# Side-chain variation in an antibody Fv directed at a PX domain

The target was the PX domain of human phosphatidylinositol 4-phosphate 3-kinase C2 domain-containing subunit beta.

Target sequence (residues cited without a prefix): GRISDVFLCRHEKIFHPNKGYIYVVKVMRENTHEATYIQRTFEEFQELHNKLRLLFPSSHLPSFPSRFVIGRSRGEAVAERRREELNGYIWHLIHAPPEVAECDLVYTFFHPLPRDE

Starting Fv (heavy chain H: and light chain L:, each numbered sequentially): VH: QVQLVQSGAEVKKPGASVKVSCKASGYSFTYDVIHWVRQAPGQGLEWMGYIIAVNGNTNYHQNFKDRVTMTRDTSISTAYMELSRLRSDDTAVYYCARENLAGFADGYSMPWGQGTTVTVSS VL: DIVMSQSPSSLSASVGDRVTITCKSSQSISDLDGTPQYLAWYQQKPGKSPKLLIYWASNRASGVPDRFSGSGSGTDFTLTISSLQPEDFATYYCQQGFPVLTFGQGTKLEIK

This is the structural model for those sequences.
């Protein structure tokens, strides 16, 4: 079904394939009463945005969060800031015009993968 | 399985044009980026540009921008590359290669067509 | 313009050898936390189309044997074949970028 809501619940530290963080994303759809939970890295959100810009060069896409890190911020603090910023990003994305919000790229990105269990 | 089947070999005279086709089968063509890459005899791979199937948007390498036209026909899942004002140094194998924008990191693939030999000689 | 330089241009090796091929970008391809490293490796045998081996610097494409591995970041990238098999003798290309593609000049791997 169509995505009715998405929310980045938390970050989790990972070590494979590289040291970093994933974000646990709660996905709600119109045709189900149960949420689906998926796992995506900041890099994967960046890839989604890069592809959306390629598909919709004339559309007003939401701004993607800055990668800039000020000072010697700890990795967990950066991950939490990114979680908050990505929540804003994905909210604007799913509330964009249907041409964007309901395209197969967005649908597939939020669809469970084998690694999501 | 995704397959890209290209049109057959071409022999052309200098100054002519060639149009190579690349037909996709076994899947939806909509979210494809179709790259065109050529390889002259004994040489490396040279990227020529891409076309996006769903919207027809193109991006051409500067070396080809004034001579290449890339198009597609979504009703038959086919991309085309036309190169005009051919010269002898355009003799090469021309490949199409597919990138699906709806695929993400753990499912990424880049299938290539079998190649189309274009020979430009007097 | 980004230039991708491969080293060596050619090499000879025996079945069972460990082989390393390097690719150097004239500009940094990624930073350490967040940008995809759009760096790929392809294998091409004479008369055949290139075949994707590695994407995002280190991810093996589907069906690629685990003896192939990619590593590196920034400007310096490496393809390693841990134990050469007869079918691995080919030309290898690195490729940078998305959606614009920039190829290295190739490295020919020959049987010794």
């Amino acid at each position: 079904g169509r995505i009715s809501d998405v929310f980045l619940c938390r970050h989790e530290k990972i070590f494979h394939p590289n040291k970093g963080y994933i974000y646990v994303v709660k996905v709600m759809r119109e045709n189900t009463h149960e949420a689906t939970y998926i796992q995506r890295t900041f890099e994967e959100f960046q890839e989604l945005h890069n592809k959306l810009r390629l598909l919709f060069p004339s559309s007003h896409l939401p701004s993607f969060p800055s990668r800039f890190v000020i000072g010697r911020s700890r990795g967990e603090a950066v991950a939490e800031r990114r979680r908050e910023e990505l929540n804003g990003y994905i909210w604007h994305l799913i509330h964009a015009p249907p041409e964007v919000a309901e395209c197969d790229l967005v649908y597939t990105f939020f669809h469970p993968l084998p690694r999501d269990e | 399985q995704v397959q890209l089947v290209q049109s057959g070999a071409e022999v052309k005279k200098p100054g002519a044009s060639v149009k190579v086709s690349c037909k996709a089968s076994g899947y939806s063509f909509t979210y494809d980026v179709i790259h065109w890459v050529r390889q002259a005899p004994g040489q490396g791979l040279e990227w020529m540009g891409y076309i996006i199937a769903v919207n027809g948007n193109t991006n051409y390498h500067q070396n080809f921008k004034d001579r290449v036209t890339m198009t597609r026909d979504t009703s038959i899942s086919t991309a085309y590359m036309e190169l005009s004002r051919l010269r002898s140094d355009d003799t090469a194998v021309y490949y199409c290669a597919r990138e699906n924008l709806a695929g993400f990191a753990d499912g990424y693939s880049m299938p290539w067509g079998q190649g189309t030999t274009v020979t430009v000689s007097s | 313009d980004i230039v991708m330089s491969q080293s060596p241009s050619s090499l000879s090796a025996s079945v069972g050898d460990r082989v390393t091929i390097t690719c150097k970008s004239s500009q940094s391809i990624s930073d350490l936390d967040g940008t995809p490293q759009y760096l790929a490796w392809y294998q091409q045998k004479p008369g055949k189309s290139p075949k994707l081996l590695i994407y995002w610097a280190s991810n093996r494409a589907s069906g690629v044997p685990d003896r192939f591995s990619g590593s590196g970041s920034g400007t310096d990238f490496t393809l390693t074949i841990s134990s050469l098999q007869p079918e691995d003798f080919a030309t290898y290309y690195c490729q940078q970028g998305f959606p614009v593609l920039t190829f290295g000049q190739g490295t020919k791997l020959e049987i010794k």

All structures, and all judgements of whether a mutation strengthened, weakened or preserved binding, came from computation rather than measurement.

## The heavy-chain loops and the target helices

Round 1 changed Y to K at position H:31, in CDR-H1, where the tyrosine had rested against L55 and D104 and hydrogen-bonded to the D104 backbone. The variant gave parity in predicted affinity, and the starting design was retained. The lysine only grazed those residues, and hydrogen bonds shifted nearby; the contacts did not explain why losing the ring cost so little.

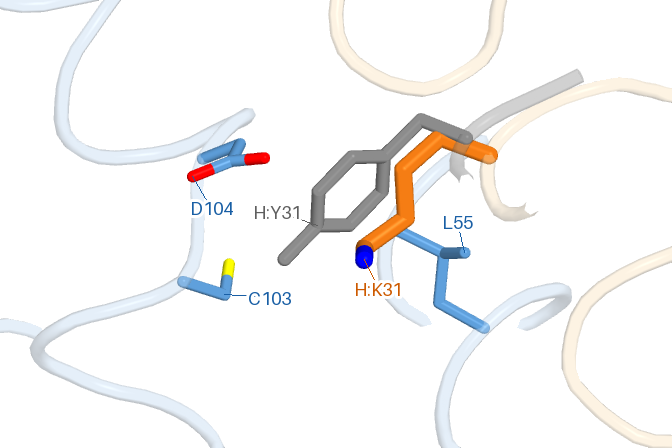
Y to K at position H:31 beside L55, C103 and D104, with the old side chain gray, the new one orange and target residues blue. In every panel, a dashed line is a polar contact in that particular model; only those that persist from model to model count as bonds in the text.

Round 2 changed A to L at position H:102, in CDR-H3, where the alanine had scarcely reached L105 and T108. The mutation was expected to strengthen the complex and was carried forward. The leucine packed against D104 and L105, suggesting that its longer nonpolar side chain buried enough surface to outweigh contacts lost elsewhere.

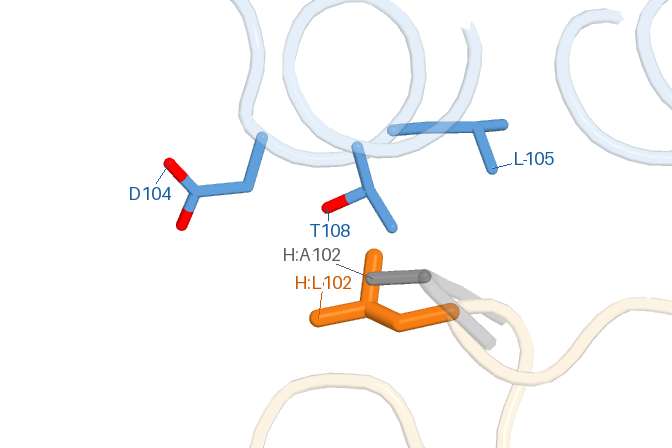
A to L at position H:102, with target D104, L105 and T108.

Round 3 changed A to H at position H:105, which had made only glancing contact with E44 and E47. Predicted affinity increased, and this variant became the best design so far. The histidine's backbone hydrogen-bonded to E47, and H:L101 regained its packing against L54. A polar ring able to donate hydrogen bonds probably suited this acidic patch better than a methyl group.

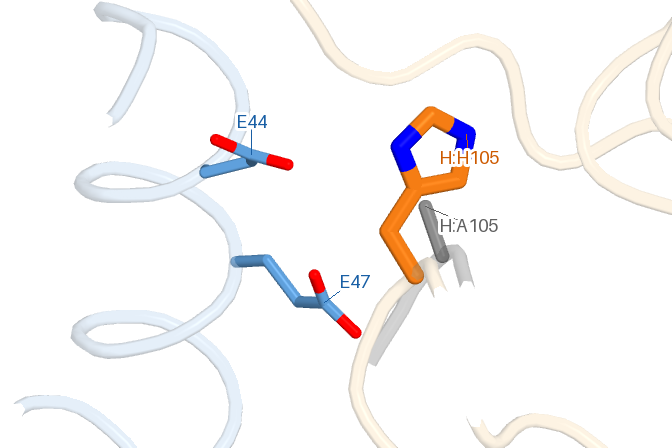
A to H at position H:105, with target E44 and E47.

## The flanking loops, from R67 to L55

Round 4 changed L to S at position L:32, a CDR-L1 leucine that had leaned on R67. With this mutation, the binder was predicted to hold the target more loosely than the best design so far, so leucine stayed. The serine merely brushed E43, and was presumably too short and polar to cover the aliphatic part of R67.

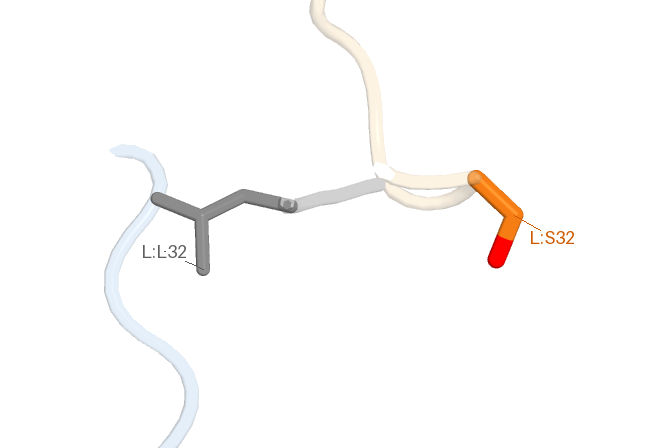
L to S at position L:32, with the earlier binder superimposed on the new pose.

Round 5 changed Y to F at position H:31, removing the hydroxyl from a residue that had contacted L55 and D104 and bonded to the latter's backbone. The result was a slight loss of predicted affinity, and tyrosine was kept. Phenylalanine preserved the packing without the hydrogen bond. The hydroxyl may have helped a little, although the tolerated lysine showed that this bond was not essential.

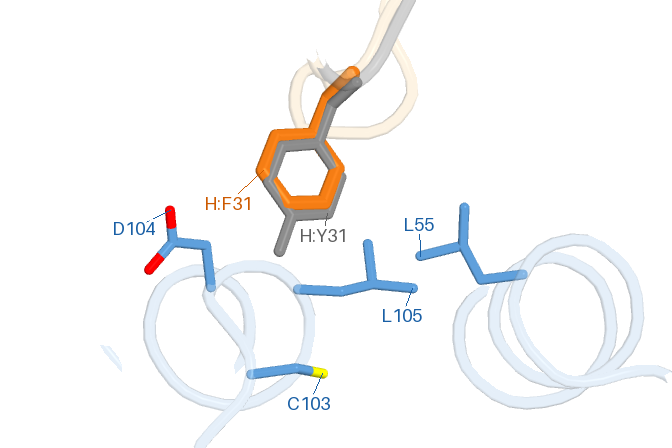
Y to F at position H:31, with target L55, C103, D104 and L105.

Round 6 changed T to W at position L:35, where the threonine then lay only just within reach of E43 and R67. The mutation was expected to weaken the complex and was set aside. The tryptophan packed against Q46 and R67, and L:D31 formed a salt bridge with R67. These added contacts did not account for the loss, though accommodating the indole may have strained the loop.

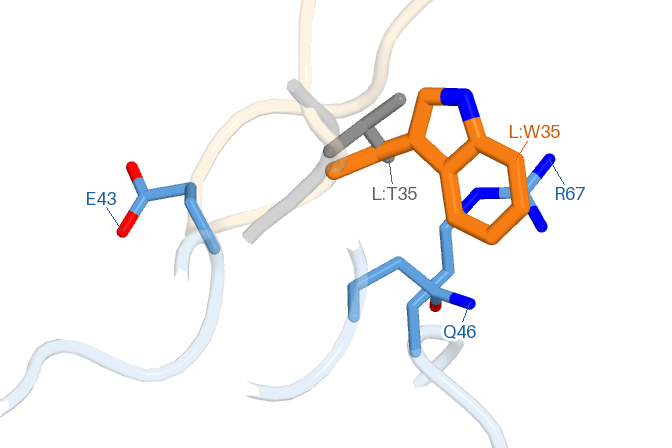
T to W at position L:35, with target E43, Q46 and R67.

Round 7 combined V to L at position H:54, in CDR-H2, with P to I at position L:36. The valine had skimmed L55, and the proline had rested on Q46. Computed affinity rose slightly, and both mutations entered the best design so far. H:L54 packed against L55 and F56, while L:I36 spanned E43, Q46 and E47. Either could have helped by covering more surface, but their contributions were not separated.

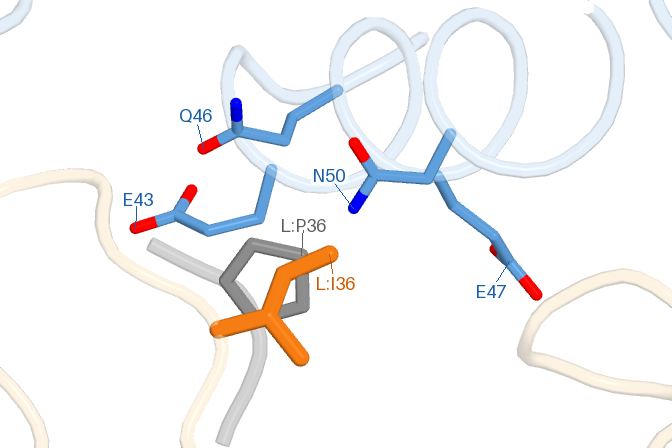
P to I at position L:36, with target E43, Q46, E47 and N50.

Round 8 changed G to N at position L:34, whose backbone had hydrogen-bonded to E43. The binder was predicted to grip about as tightly as before, and glycine remained. The backbones of L:N34, L:D31 and L:L32 now bonded to R67, while L:D33 released R82 and L:T35 lost its bond to R67. The loop appeared to have exchanged polar contacts of similar worth.

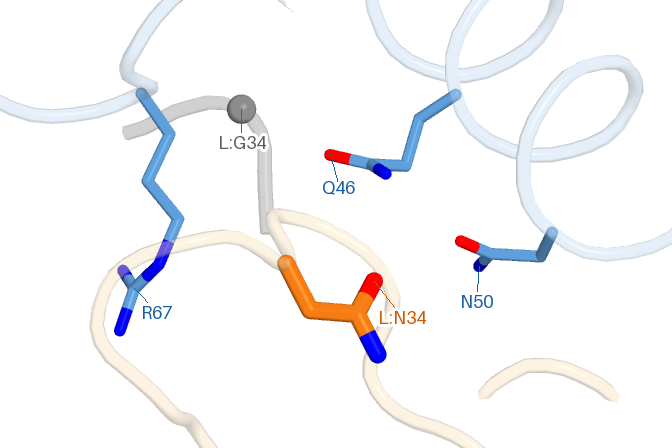
G to N at position L:34, overlaid on the new pose with target Q46, N50 and R67.

## The acidic helix face and its surroundings

Round 9 paired D to R at position H:106 with W to Y at position L:56, in CDR-L2. The aspartate had formed a salt bridge with R115 while lying near the like-charged E44, and the tryptophan had covered E43 and E47. The pair produced a loss of predicted affinity and was not kept. The arginine formed a salt bridge with E47, but the tyrosine hardly reached that residue, and in a shifted pose H:F104 left E47 and L48. That disturbance probably outweighed the new charge pair, though neither mutation could be blamed alone.

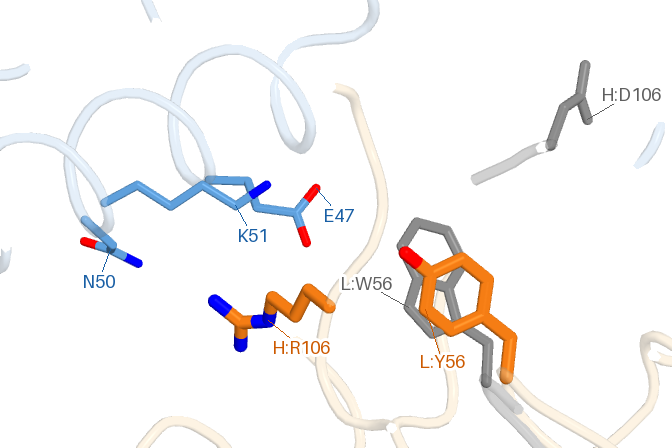
D to R at position H:106 and W to Y at position L:56, overlaid on the new pose with target E47, N50 and K51.

Round 10 changed H back to A at position H:105, where the histidine by then bonded to E44 through its side chain and to E47 through its backbone. The reversion was expected to weaken the complex, so histidine stayed. Alanine made only marginal contact with the glutamates, supporting the inference from round 3 that this patch favored a hydrogen-bonding residue.

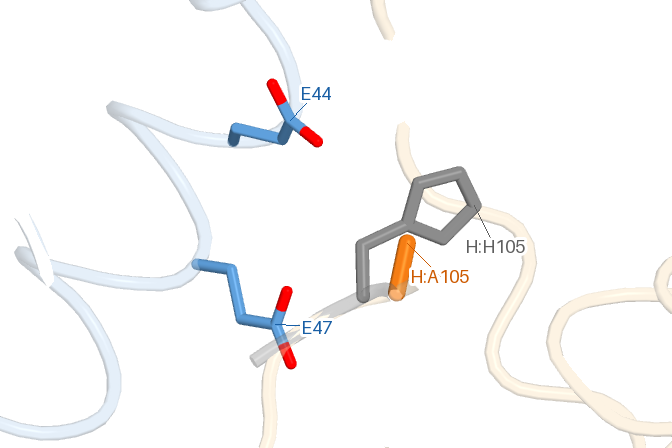
H to A at position H:105, with target E44 and E47.

Round 11 changed D to Y at position L:33. The aspartate had held R82 through a salt bridge and a backbone hydrogen bond, but sat close to the negative E43. Modelled affinity matched that of the best design so far, which was retained. The tyrosine lightly touched Q46 and N50, and L:D31 formed a salt bridge with R67. That pairing, together with reduced repulsion, may have offset the loss of R82.

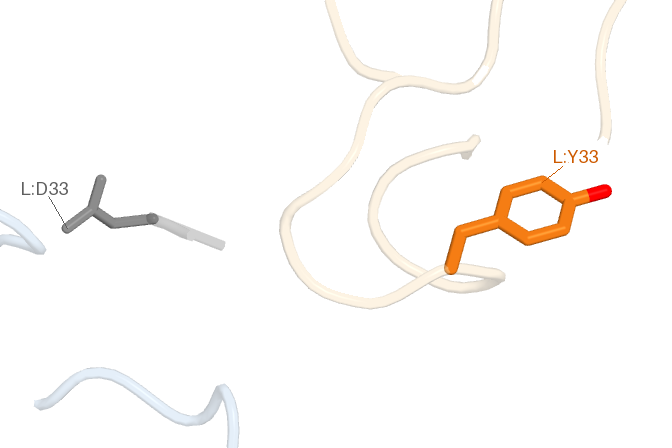
D to Y at position L:33, with the earlier binder superimposed on the new pose.

Round 12 combined L to W at position H:102 with D to W at position H:106. The leucine had lain against D104, L105 and T108, and the aspartate had paired with R115. With both mutations, the binder was predicted to hold the target far more loosely, and they were discarded. No reliable bound arrangement emerged, so new contacts could not be assigned. Two indoles may have been more than this part of CDR-H3 could accommodate.

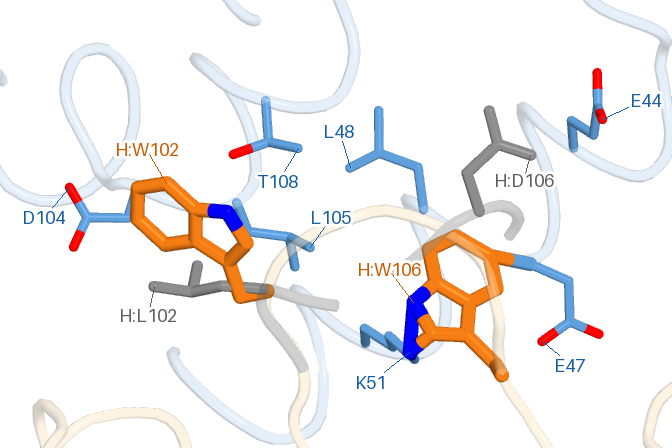
L to W at position H:102 and D to W at position H:106, overlaid on the new pose with target E44, E47, L48, K51, D104, L105 and T108.

Round 13 joined H to A at position H:105 with G to Y at position L:34. The histidine had bonded to E44 and E47, and the glycine backbone to E43. The outcome was parity in predicted affinity, and neither mutation was adopted. Alanine retained the backbone bond to E47, while the tyrosine settled against F42, S73, R74, V78 and R82 and bonded to the S73 backbone. Because the alanine alone had been unfavorable in round 10, the tyrosine probably compensated for it.

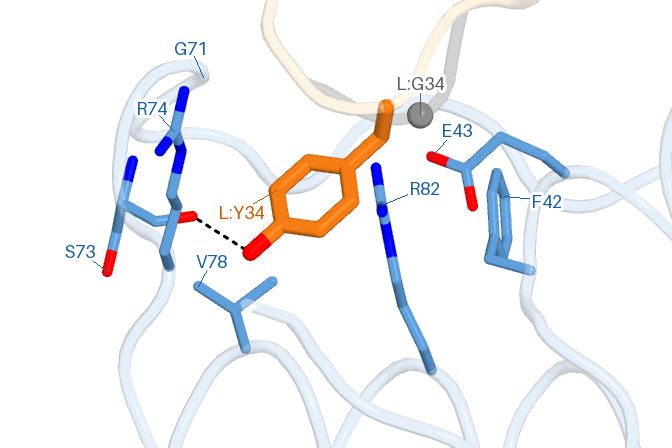
G to Y at position L:34, with target F42, E43, G71, S73, R74, V78 and R82.

Round 14 changed G to Q at position L:34 and I to Y at position L:36. The glycine had bonded to E43, and the isoleucine had lain across E43, Q46 and E47. The pair was expected to leave the strength of the complex unchanged and was not carried forward. Glutamine found no lasting partner, whereas tyrosine still covered E43 and Q46, perhaps enough to stand in for isoleucine.

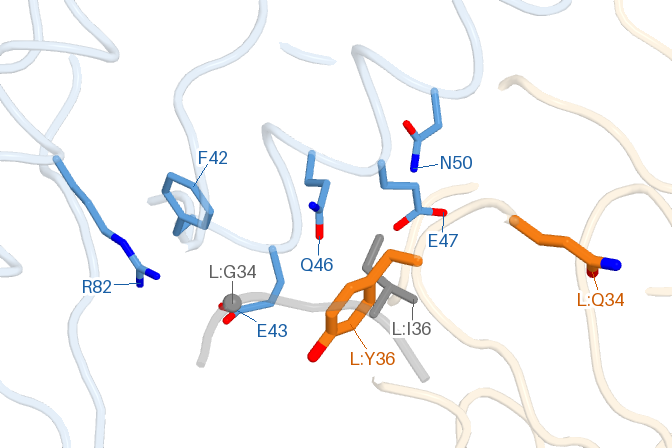
G to Q at position L:34 and I to Y at position L:36, with target F42, E43, Q46, E47, N50 and R82.

## The aromatic contacts along the helices

Round 15 changed F to H at position H:104 and H to I at position H:105. The phenylalanine had nestled among E47, L48, K51, L105, T108 and F109, and the histidine had bonded to E44 and E47. Predicted affinity decreased relative to the best design so far, which stood. H:H104 contacted T108, F109 and L113 and bonded to the T108 backbone, while H:I105 only grazed E44 and R115. Both the lost nonpolar bridge between helices and the lost bonds to the glutamates plausibly contributed.

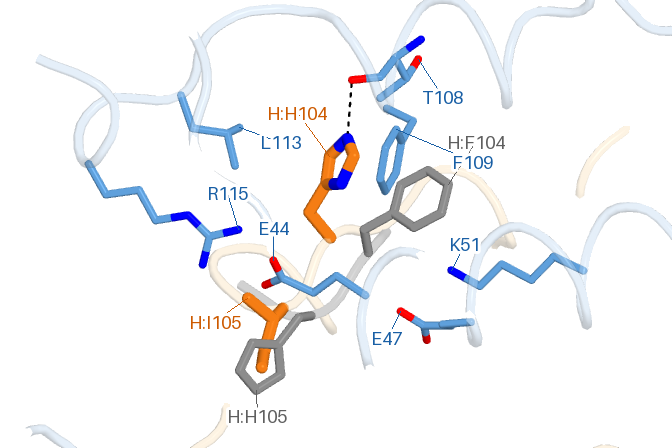
F to H at position H:104 and H to I at position H:105, with target E44, E47, K51, T108, F109, L113 and R115.

Round 16 combined W to N at position L:56 with F to T at position L:98, in CDR-L3. The tryptophan had rested on E43 and E47, and the phenylalanine on N50 and L54. The resulting binder was predicted to grip more loosely, so both rings were retained. Neither replacement kept a consistent contact, probably because these small polar side chains could not reach the helix. Their separate costs remained unknown.

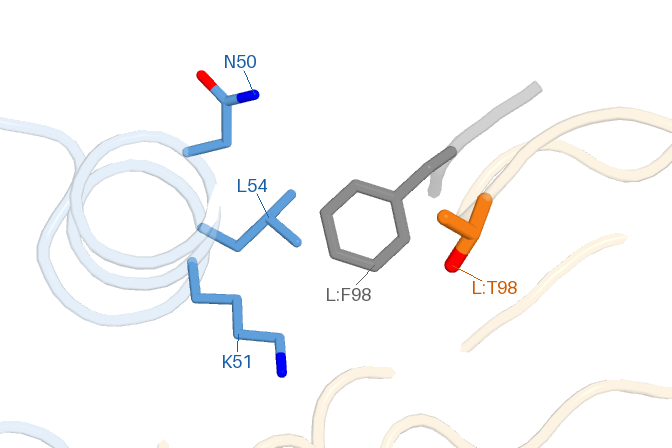
F to T at position L:98, with target N50, K51 and L54.

## The rim of the interface

Round 17 changed T to D at position L:35, where the threonine was then hydrogen-bonded to R67. The variant showed parity in computed affinity and was not adopted. Aspartate formed salt bridges with R74 and R82, and its backbone bonded to Q46. However, it approached the like-charged E43, and L:D33 lost its hold on R82, so gains and penalties probably cancelled.

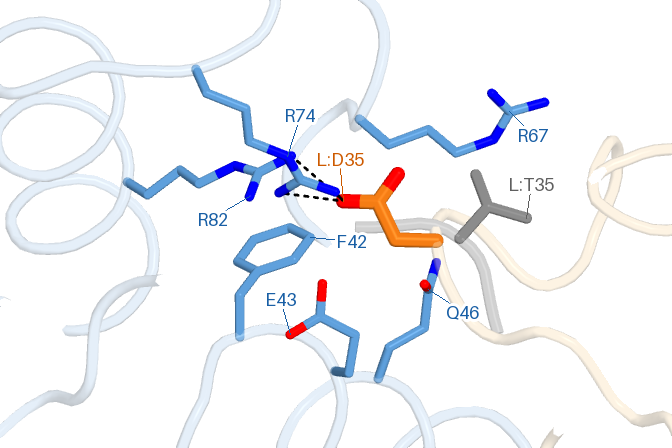
T to D at position L:35, with target F42, E43, Q46, R67, R74 and R82.

Round 18 changed G to E at position H:107, which had made no persistent contact with the target. The mutation was expected to leave the complex about as stable as before, and glycine was kept. The glutamate only brushed L113, suggesting that it remained largely in solvent.

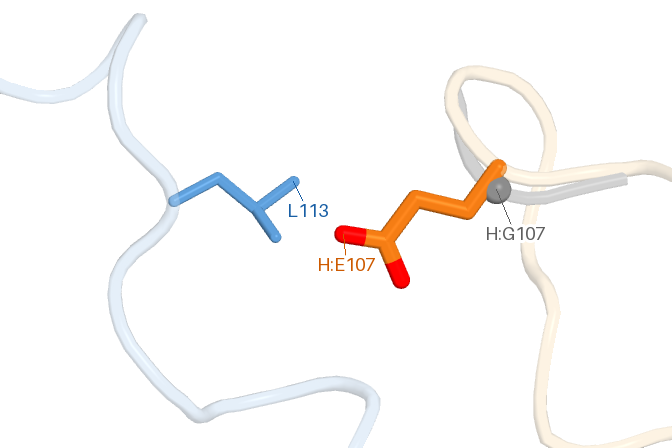
G to E at position H:107, with target L113.

Round 19 paired N to V at position H:57 with I to Y at position L:36. The asparagine had just reached P57, and the isoleucine had covered E43, Q46 and E47. Predicted affinity matched that of the best design so far, which stayed in place. Neither new residue engaged the target steadily, but L:D31 gained a backbone bond to R67 and L:L32 met F68. Rearrangement of CDR-L1 may have made up the difference.

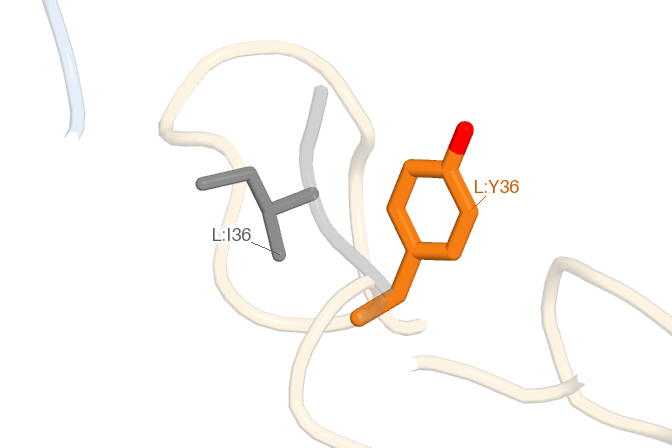
I to Y at position L:36, with the earlier binder superimposed on the new pose.

## The interface as a whole

The best design overall was that of round 7. It carried V to L at position H:54, A to L at position H:102, A to H at position H:105 and P to I at position L:36. Its predicted binding was far better than that of the start, and its interface was modelled with confidence.

Its sequence was: VH: QVQLVQSGAEVKKPGASVKVSCKASGYSFTYDVIHWVRQAPGQGLEWMGYIIALNGNTNYHQNFKDRVTMTRDTSISTAYMELSRLRSDDTAVYYCARENLLGFHDGYSMPWGQGTTVTVSS VL: DIVMSQSPSSLSASVGDRVTITCKSSQSISDLDGTIQYLAWYQQKPGKSPKLLIYWASNRASGVPDRFSGSGSGTDFTLTISSLQPEDFATYYCQQGFPVLTFGQGTKLEIK

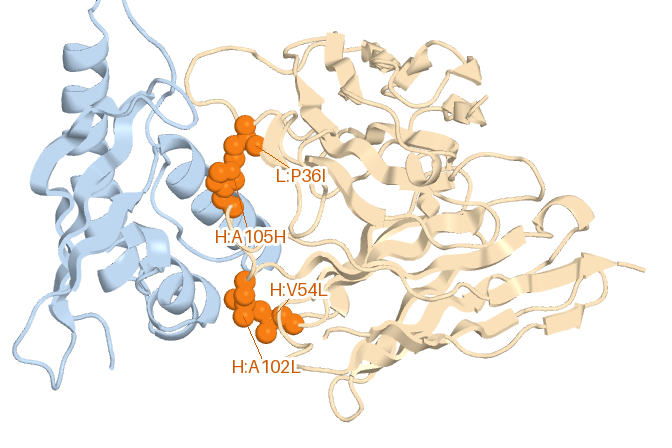
The whole complex, with the target pale blue, the binder pale orange and the side chains that differ from the start as orange spheres.

The predictions favored a binder whose CDR-H3 bridged the target helices bearing K51 and L105. Leucines at H:101 and H:102 and phenylalanine at H:104 supplied nonpolar packing, while the backbones of H:L101 and H:G103 bonded to K51. Beside the acidic E44 and E47, hydrogen-bonding histidine was preferred to alanine at H:105, and H:D106 paired with R115. Of these choices, only H:L102 and H:H105 were supported by single mutations.

Around that core, the favored design kept large aromatic residues at L:56 and L:98, leucine at L:32, and aliphatic side chains at H:54 and L:36. H:I52 and L:P99 against L54, and L:Y38 bonded to N50, also belonged to the interface but were never varied. The rim was more permissive: several substitutions in CDR-L1 rearranged polar contacts without changing predicted affinity. Tyrosine at L:34 appeared useful for reaching the surface around F42 and V78, although it was never tested alongside H:H105.

The predictions argued against serine at L:32, tryptophan at L:35, shrinking L:W56 and L:F98 together, and the paired replacements tried at H:104 and H:105 or at H:106 and L:56. They argued most strongly against tryptophans at both H:102 and H:106. Added bulk or a new salt bridge was not sufficient in itself; the predicted gains came from moderately larger side chains that matched the neighboring surface and left H:F104 seated between the helices.